# Nanobody edits against 14-3-3-like protein 16R

The target is 14-3-3-like protein 16R from Elaeis guineensis var. tenera: MAGAREKNMYMAKLAEKANRYDEMVEFMENVAAAAAAEGMELTLEERDLLLVAYRTIVNDRRKSRQIVSSTEQEESRGNEDYAADIRDLRAKIEDDLTSRCAGILRLLDASLIPSASAAHSKVFYNKMKGDFHRYLAELKTGSEREDAANSALAAYNSAQDIAMAELAWSHPIRLNLCVGFSVFYYRILDSPGQARTLARQALDGANAEHEASRRLMQRIRDNLASWTPDTEPDRSDDSDDSDDS

The starting nanobody, numbered sequentially along its chain: QVQLQESGGGLVQPGGSLRLSCAASGRLLSLFVLGWFRQAPGKGREFVASINWGDGKTDYTDSVKGRFTISRDNAKNTMYLQMNNLKPEDTATYYCARGVPKSGRLSLEEADHWGQGTQVTVSS

Predicted starting complex, target first:
């Protein structure tokens, strides 16, 4: 007889096929809660599906925010008729985005990171923590941005330390960490030299053993090219985990 | 977007004093370490002093300890280097830099932005 954990996994996969990612998140949260109650960690499949669910809903809202923010800038230059309504829509999207990031960050801190035993799982979850704090830093200002950026930096450094000690250069999880961490340096910290250095180190150390590794290396190469000294690329010129699927 | 602008260099006699300033622009300074590096003619850039903008912790190369004092003014986003008892070997172009070091001291490789430099010449 299938238990509740197994049923929620089945339903999460079905929700993914049906493009019902909000429900997919709920099913995967139930899987994580069941694992925590049993004192167990997530399986690799469960971990990956949890990421897919949260990444999809958060990145969808990040894109919505970009569109609304661009429209808000256009209206401020010429026509104020809709300015307050556009600002209110952006604020609603930002509140939703903040709530979703807080949800996964709570889960990471309360159970996923503490229960991770394998090095690759520790790197995976700390990289996730870095990413979702980076998304908060994108939308926050003042001390809230500082707090989010500092939390992202600490999480990425934790992941990097473990990856350097335990994972091969070509490991897809290590390469994916490089993508997120280098984008953090470039876009959040305005540290293009450190972003390029990290990208080059990964490319120098890695080889294309797997299709996932080859794809991630190509993304790193593309990002590095977009960060040329004679061009100040915006955030749309590089890519992060929103392009993983 | 990030700019670092040094000032305060000049010619001074041995035993004299100078105060260098570095005006820093940008957000998130509290996450960075700001520092001074110097480059004598024909030599590489070497670390002089740094200050963590968030907690105020300082670090110095051995040859300047007791003579140089680094400080910051958070309201003006400005770092200072007070250089006392200057010696001919302190002659160099002094550069302001920032970065996010993994350890406490800002290394040359970790510096992500540099100022244009200000000349300090110690000579009679």
């Amino acid at each position: 007889m299938a238990g509740a954990r197994e049923k929620n996994m089945y339903m999460a996969k079905l929700a993914e096929k049906a493009n019902r990612y909000d429900e997919m998140v709920e099913f995967m949260e139930n899987v994580a809660a069941a694992a925590a109650a049993e004192g167990m960690e997530l399986t690799l499949e469960e971990r990956d599906l949890l990421l897919v669910a949260y990444r999809t809903i958060v990145n969808d809202r990040r894109k919505s925010r970009q569109i609304v923010s661009s429209t808000e800038q256009e209206e401020s230059r010429g026509n104020e008729d809709y300015a307050a309504d556009i600002r209110d829509l952006r604020a609603k999207i930002e509140d939703d985005l903040t709530s979703r990031c807080a949800g996964i960050l709570r889960l990471l801190d309360a159970s996923l990171i503490p229960s991770a035993s394998a090095a690759h799982s520790k790197v995976f979850y700390n990289k996730m923590k870095g990413d979702f704090h980076r998304y908060l830093a994108e939308l926050k200002t003042g001390s809230e941005r500082e707090d989010a950026a500092n939390s992202a930096l600490a999480a990425y450094n934790s992941a990097q330390d473990i990856a350097m000690a335990e994972l091969a250069w070509s490991h897809p999880i290590r390469l994916n960490l490089c993508v997120g961490f280098s984008v953090f340096y470039y876009r959040i910290l305005d540290s293009p030299g450190q972003a390029r250095t990290l990208a080059r180190q990964a490319l120098d150390g890695a080889n294309a053993e797997h299709e996932a590794s080859r794809r991630l290396m190509q993304r790193i190469r593309d990002n590095l090219a977009s960060w040329t000294p004679d061009t100040e690329p915006d955030r749309s010129d590089d890519s992060d985990d929103s392009d993983d699927s | 977007q990030v700019q670092l602008q040094e000032s305060g260099g000049g010619l001074v006699q041995p035993g004299g004093s100078l105060r260098l300033s570095c005006a820093a622009s940008g957000r998130l300074l509290s996450l960075f370490v700001l520092g001074w590096f110097r480059q004598a003619p024909g030599k590489g850039r070497e670390f002089v002093a740094s200050i963590n903008w968030g907690d105020g912790k300082t670090d110095y190369t051995d040859s300047v300890k007791g003579r140089f004092t680094i400080s910051r003014d958070n309201a003006k986003n400005t770092m200072y280097l007070q250089m006392n008892n200057l010696k001919p070997e302190d002659t160099a172009t002094y550069y302001c830099a920032r970065g996010v070091p993994k350890s406490g001291r800002l290394s040359l490789e970790e510096a992500d932005h540099w100022g244009q430099g200000t000349q300090v010449t110690v000579s009679s």

Nothing here was measured in an experiment; all structures and binding effects are computational predictions.

## CDR1 and the middle of CDR3

With p.Ser30Phe, would the binder hold the target more firmly than the starting design, our first reference?

Prediction: No, far less firmly. Ser30, in the binder's CDR1, hydrogen-bonds to the target's Glu146. Phenylalanine cannot make that bond, and the mutant has no reliable modelled position on the target. A small polar group probably suits this acidic spot better than a large ring.

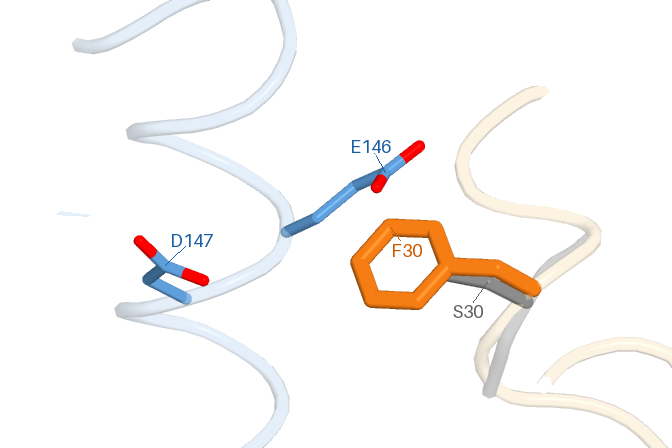
The p.Ser30Phe mutant is laid onto the earlier pose near target Glu146 and Asp147, with the old side chain gray, the new one orange and target residues blue. These views use one predicted model apiece and draw its polar contacts as dashes; a bond that most other predictions lack is treated as absent in the text.

Does p.Leu28Phe disrupt the binder's association with the target?

Prediction: Yes, severely. Leu28 of CDR1 nestles among the target's Arg145, Glu146, Ala149 and Ile188. With phenylalanine, how the binder docks becomes uncertain. Both residues are hydrophobic, so the difficulty may be shape: a broad, rigid ring in a space that fits leucine.

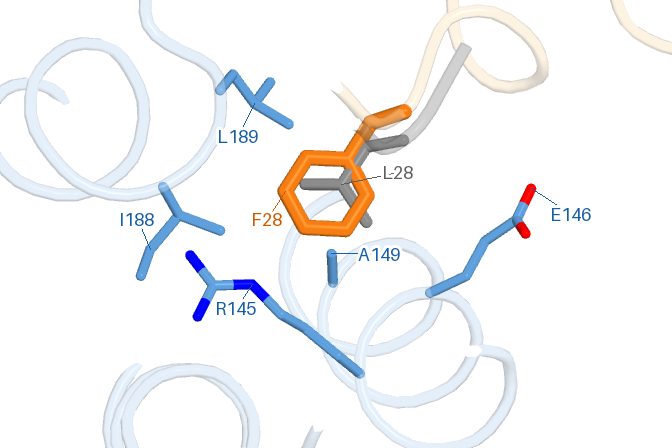
The p.Leu28Phe edit is shown with target Arg145, Glu146, Ala149, Ile188 and Leu189.

Can the p.Val100Asn mutant out-bind the reference?

Prediction: No, it falls short. Val100, in CDR3, rests against the target's Leu153 and hydrogen-bonds through its backbone to Gln194. Asparagine keeps both contacts and reaches the target's Tyr185, while binder Arg98 gains a hydrogen bond to target Ser191. These gains do not explain the decline; perhaps a polar amide gives up water at too high a cost on this hydrophobic patch.

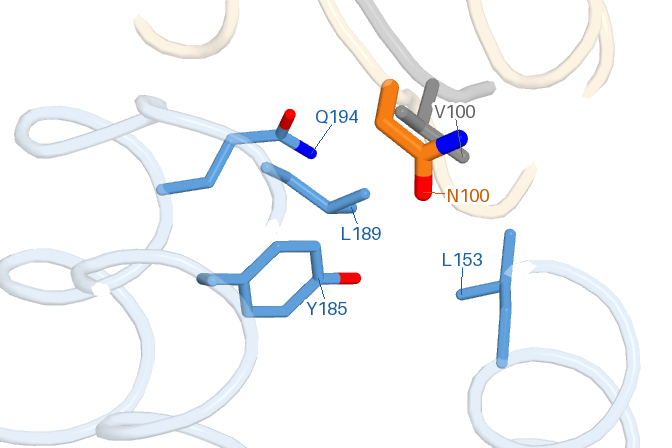
The p.Val100Asn edit is shown with target Leu153, Tyr185, Leu189 and Gln194.

Is p.Leu31Asp harmful or helpful?

Prediction: Very harmful, apparently. Leu31 of CDR1 lies against Ala149 and Asn150 on a target helix. The aspartate mutant yields no trustworthy arrangement of the complex. A short, charged side chain probably cannot replace leucine's nonpolar packing, and the target's nearby Glu146 may repel it.

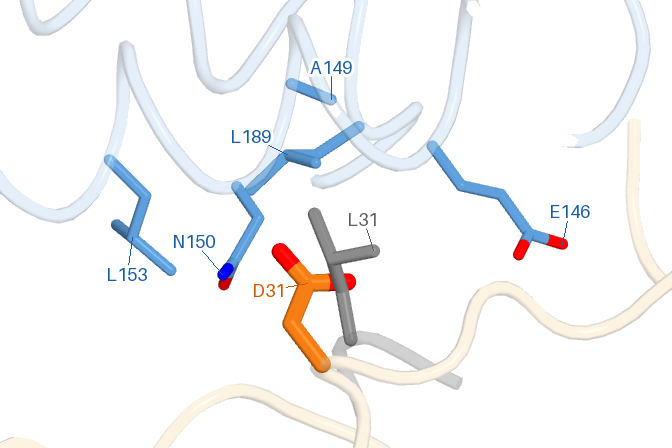
The p.Leu31Asp mutant is laid onto the earlier pose near target Glu146, Ala149, Asn150 and Leu153.

## CDR3 and the target around Ser191 and Gln194

How does p.Asp112Ile affect binding to the target?

Prediction: Unfavourably; binding suffers greatly. Asp112, late in CDR3, touches and hydrogen-bonds to the target's Ser191, a loop residue just ahead of a helix. Isoleucine's branched hydrocarbon has no way to accept that bond, which may be why the mutant cannot be placed with confidence.

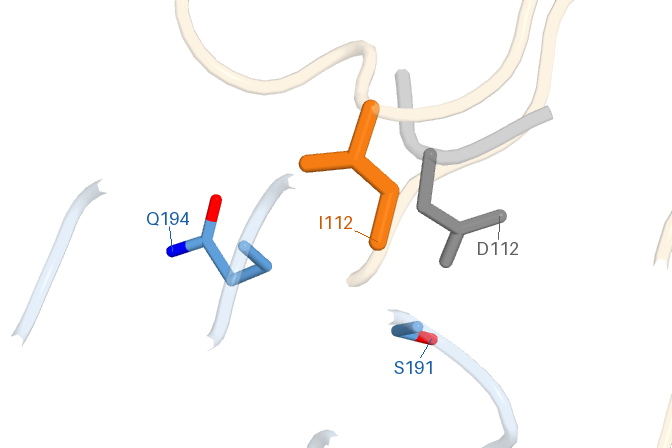
The p.Asp112Ile edit is shown with target Ser191 and Gln194.

Is p.Asp112Met favourable or unfavourable for binding?

Prediction: Strongly unfavourable. Methionine is unbranched and flexible, but a poor substitute for aspartate as a partner for the hydroxyl of target Ser191. Again no dependable binding geometry emerges. Taken with isoleucine, this suggests that the missing carboxylate matters more than the replacement's shape.

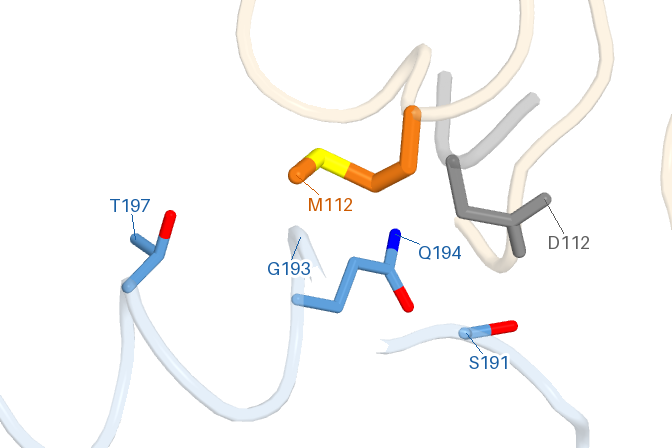
The p.Asp112Met edit is shown with target Ser191, Gly193, Gln194 and Thr197.

With p.Gly99Glu, would the binder hold the target more firmly?

Prediction: Yes, more firmly. Gly99 in CDR3 only grazes the target's Gln194, whereas glutamate has a side chain to lay against it. Other binder residues gain contacts too: Arg27 with target Arg145, Val100 with Leu189, and Glu110 with Thr197. Binder Asp112 loses its hydrogen bond to Ser191. The benefit may come from the loop settling differently as much as from the new side chain. This mutant becomes the reference.

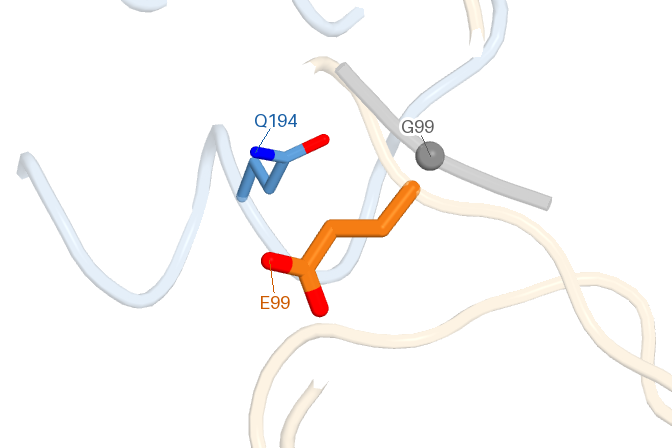
The p.Gly99Glu edit is shown with target Gln194.

Does p.Glu110Met disrupt association with the target?

Prediction: Yes, association is weakened. Glu110 of CDR3 leans on the target's Gln194 and Thr197, and methionine does the same, but binder Glu99 loses touch with Gln194. The contacts explain little here, though two polar neighbours may be better matched by glutamate. The reference keeps Glu110.

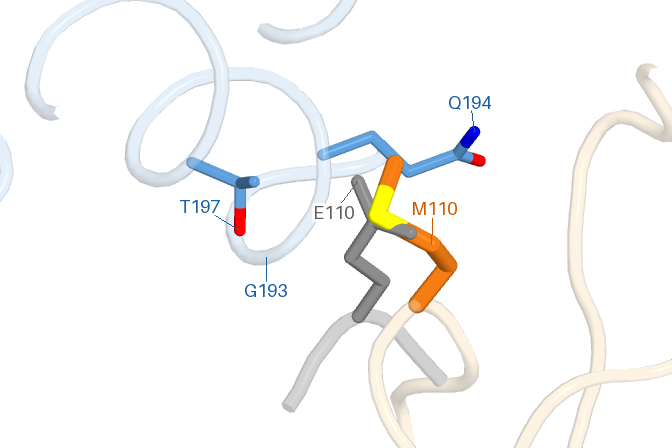
The p.Glu110Met edit is shown with target Gly193, Gln194 and Thr197.

Can the p.Asp112Glu mutant out-bind the reference?

Prediction: Yes, it can. In the current reference, Asp112 touches the target's Ser191 and Pro192 and hydrogen-bonds to the backbone of Gly193. Glutamate, one carbon longer, lies against Ser191 and Gly193 and bonds to the backbones of both Gly193 and Gln194. These residues sit in the first turn of a helix, where backbone NH groups are typically free, so the extra reach probably lets the carboxylate cap that helix more fully.

Binder Arg27 no longer rests on target Arg145, nor Glu99 on Gln194, so neither contact seems essential. The new reference is p.Gly99Glu + p.Asp112Glu.

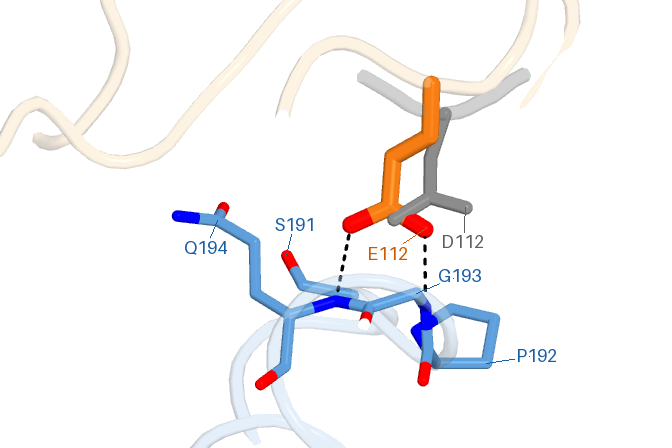
The p.Asp112Glu edit is shown with target Ser191, Pro192, Gly193 and Gln194.

Is p.Glu112Leu harmful or helpful?

Prediction: Very harmful, apparently. Leucine gives up both of glutamate's bonds to the target backbone and merely brushes Gly193 and Gln194. The losses spread: binder Leu31 leaves target Leu153, Glu110 leaves Gln194, and His113 drops its hydrogen bond to the backbone of Asp190. The carboxylate seems to steady contacts well beyond its own.

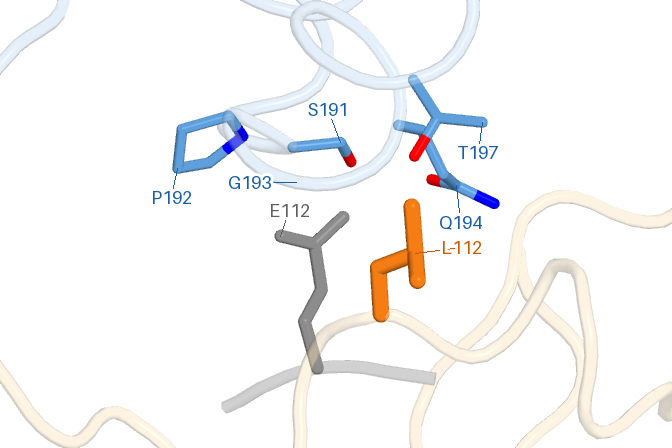
The p.Glu112Leu edit is shown with target Ser191, Pro192, Gly193, Gln194 and Thr197.

What effect does p.Glu112Tyr have on binding?

Prediction: An unfavourable one; binding suffers greatly. Tyrosine does lie against the target's Gly193 and Gln194, but without glutamate's hydrogen bonds to their backbones. Binder Glu110 again parts from Gln194, and His113 loses its bond to Asp190. Covering this surface appears insufficient, even with a hydroxyl available: every uncharged residue tried at position 112 fares far worse than the acid it replaces.

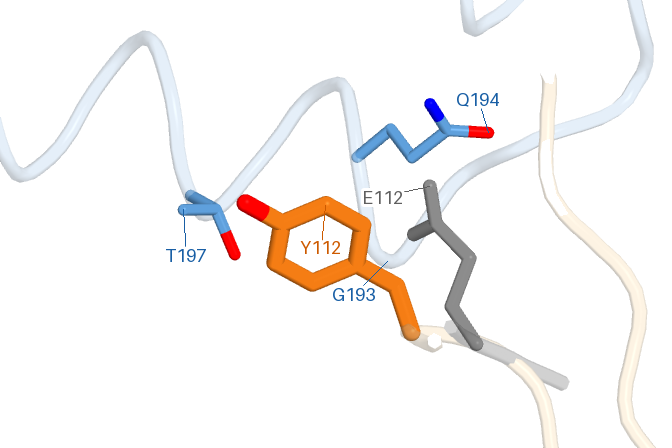
For p.Glu112Tyr, the old binder is laid onto the new pose near target Gly193, Gln194 and Thr197.

## CDR1 and the base of CDR3

Is p.Arg27Phe favourable or unfavourable for binding?

Prediction: Strongly unfavourable. Arg27 of CDR1 holds a positive charge close to the target's Arg145. Phenylalanine removes that repulsion but finds no lasting contact of its own. Meanwhile binder Leu28 slips off target Ala149 and Ile188, and Leu31 off Leu153. The ring may unsettle CDR1 enough to outweigh any electrostatic relief.

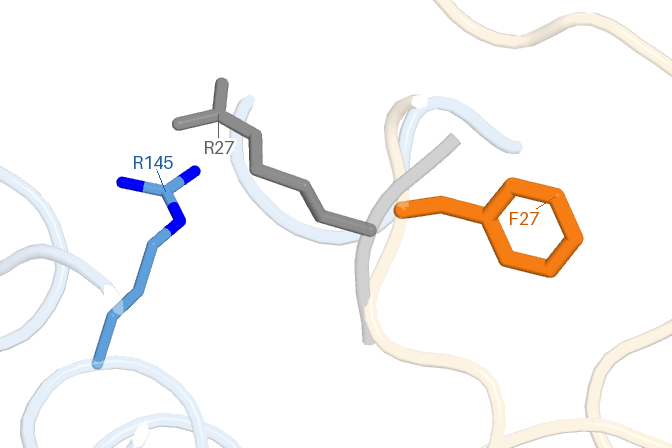
The p.Arg27Phe edit is shown with target Arg145.

With p.Arg27Glu, would the binder hold the target more firmly?

Prediction: Yes, more firmly. Where two arginines sat close together, Glu27 now forms a salt bridge with the target's Arg145. The contrast with phenylalanine suggests that the gain comes from supplying an opposite charge on a flexible side chain that the loop can accommodate. The edit is carried forward, making the reference p.Arg27Glu + p.Gly99Glu + p.Asp112Glu.

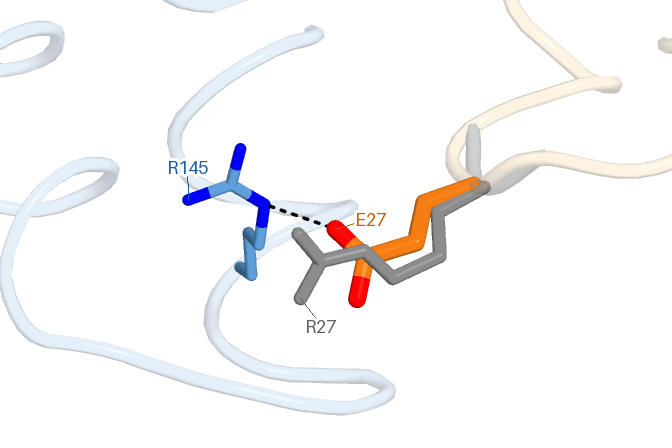
The p.Arg27Glu edit is shown with target Arg145.

Does p.Leu28Ser disrupt association with the target?

Prediction: Yes, severely. Leucine fills the space among the target's Arg145, Glu146, Ala149 and Ile188, while serine only skims Glu146. The salt bridge from binder Glu27 to Arg145 disappears, as does the contact between binder framework residue Val2 and target Asp190. Since phenylalanine also does badly, Leu28 looks like an anchor that needs both hydrophobic character and a close fit.

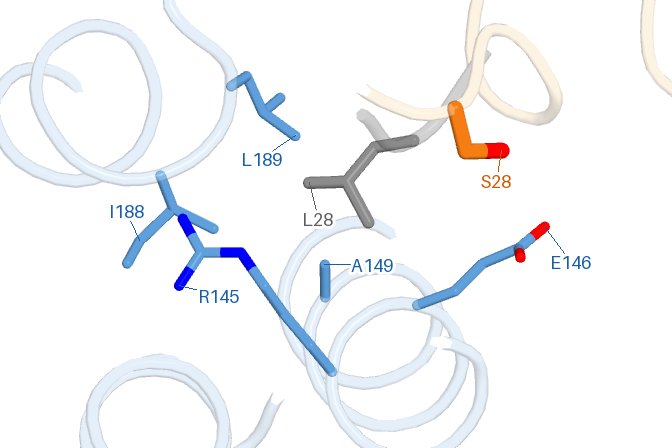
The p.Leu28Ser edit is shown with target Arg145, Glu146, Ala149, Ile188 and Leu189.

Can the p.Arg98Ile mutant out-bind the reference?

Prediction: No, it falls far short. From the base of CDR3, Arg98 hydrogen-bonds to the backbones of the target's Leu189 and Asp190, where a helix ends. Isoleucine keeps no consistent contact with the target, and binder Glu110 loses Gln194. Carbonyl oxygens at a helix end generally welcome a positively charged donor, and isoleucine probably lacks both the reach and the chemistry.

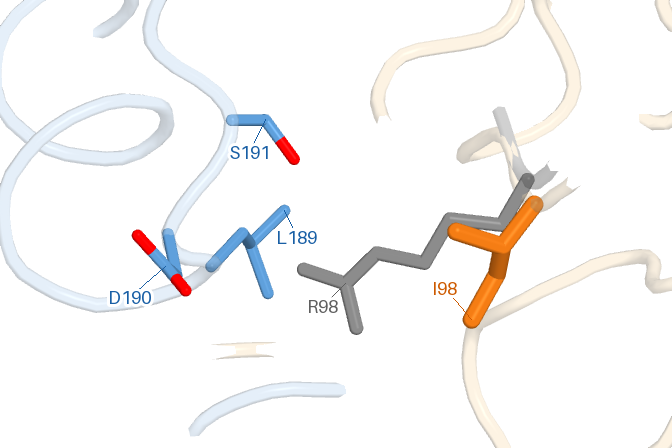
The p.Arg98Ile edit is shown with target Leu189, Asp190 and Ser191.

Is p.Leu31Trp harmful or helpful?

Prediction: Very harmful, apparently. In the reference, Leu31 rests on the target's Ala149, Asn150 and Leu153. With tryptophan, no convincing docked structure is found. The double ring may be too bulky for this helix face; together with the aspartate result, that points to a medium-sized nonpolar side chain.

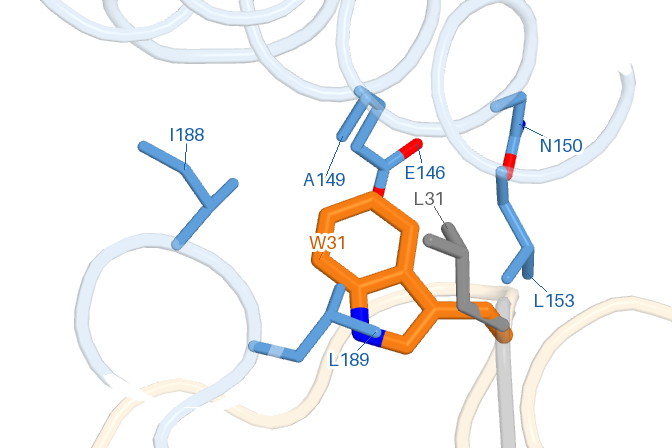
The p.Leu31Trp edit is shown with target Ala149, Asn150, Leu153, Ile188 and Leu189.

## The interface as a whole

The best design is p.Arg27Glu + p.Gly99Glu + p.Asp112Glu. It is predicted to bind far better than the starting nanobody, and its interface is modelled with confidence.

Its sequence is: QVQLQESGGGLVQPGGSLRLSCAASGELLSLFVLGWFRQAPGKGREFVASINWGDGKTDYTDSVKGRFTISRDNAKNTMYLQMNNLKPEDTATYYCAREVPKSGRLSLEEAEHWGQGTQVTVSS

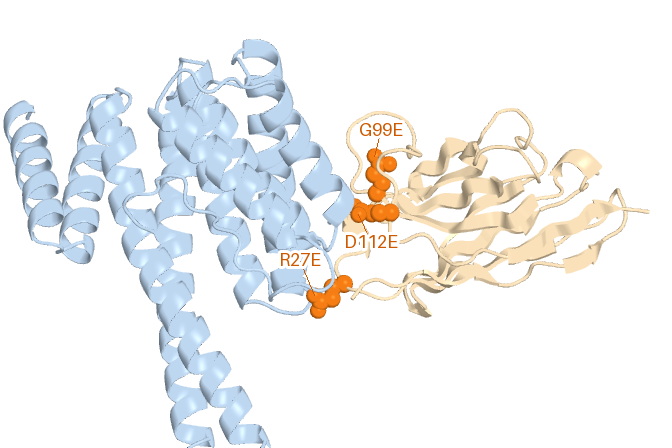
The whole final complex is shown with the target pale blue, the binder pale orange and the side chains that differ from the start as orange spheres.

What does this target want from a binder?

In CDR1, the predictions favour an acid at position 27 to pair with target Arg145, and a small hydrogen-bonding residue at 30 for target Glu146. Leucines at 28 and 31 supply closely fitted packing on the helical surface around Ala149. In CDR3, a compact nonpolar Val100 suits the target's Leu153, Tyr185 and Leu189.

Around the target's Asp190 and Ser191, the predictions favour charged side chains that bond to exposed backbone: binder Arg98 at the end of one helix, and Glu112, ahead of aspartate, at the start of the next. Glutamate is also preferred to methionine at 110 and to glycine at 99, although Glu99 keeps no steady target contact in the final model. Binder Val2, Phe32 and His113 contribute contacts but are untested.

The predictions argue against aromatic rings at binder positions 27, 28, 30 and 31, against the polar replacements tried at 28, 31 and 100, and against trading the charged residues at 98, 110 and 112 for hydrophobic ones.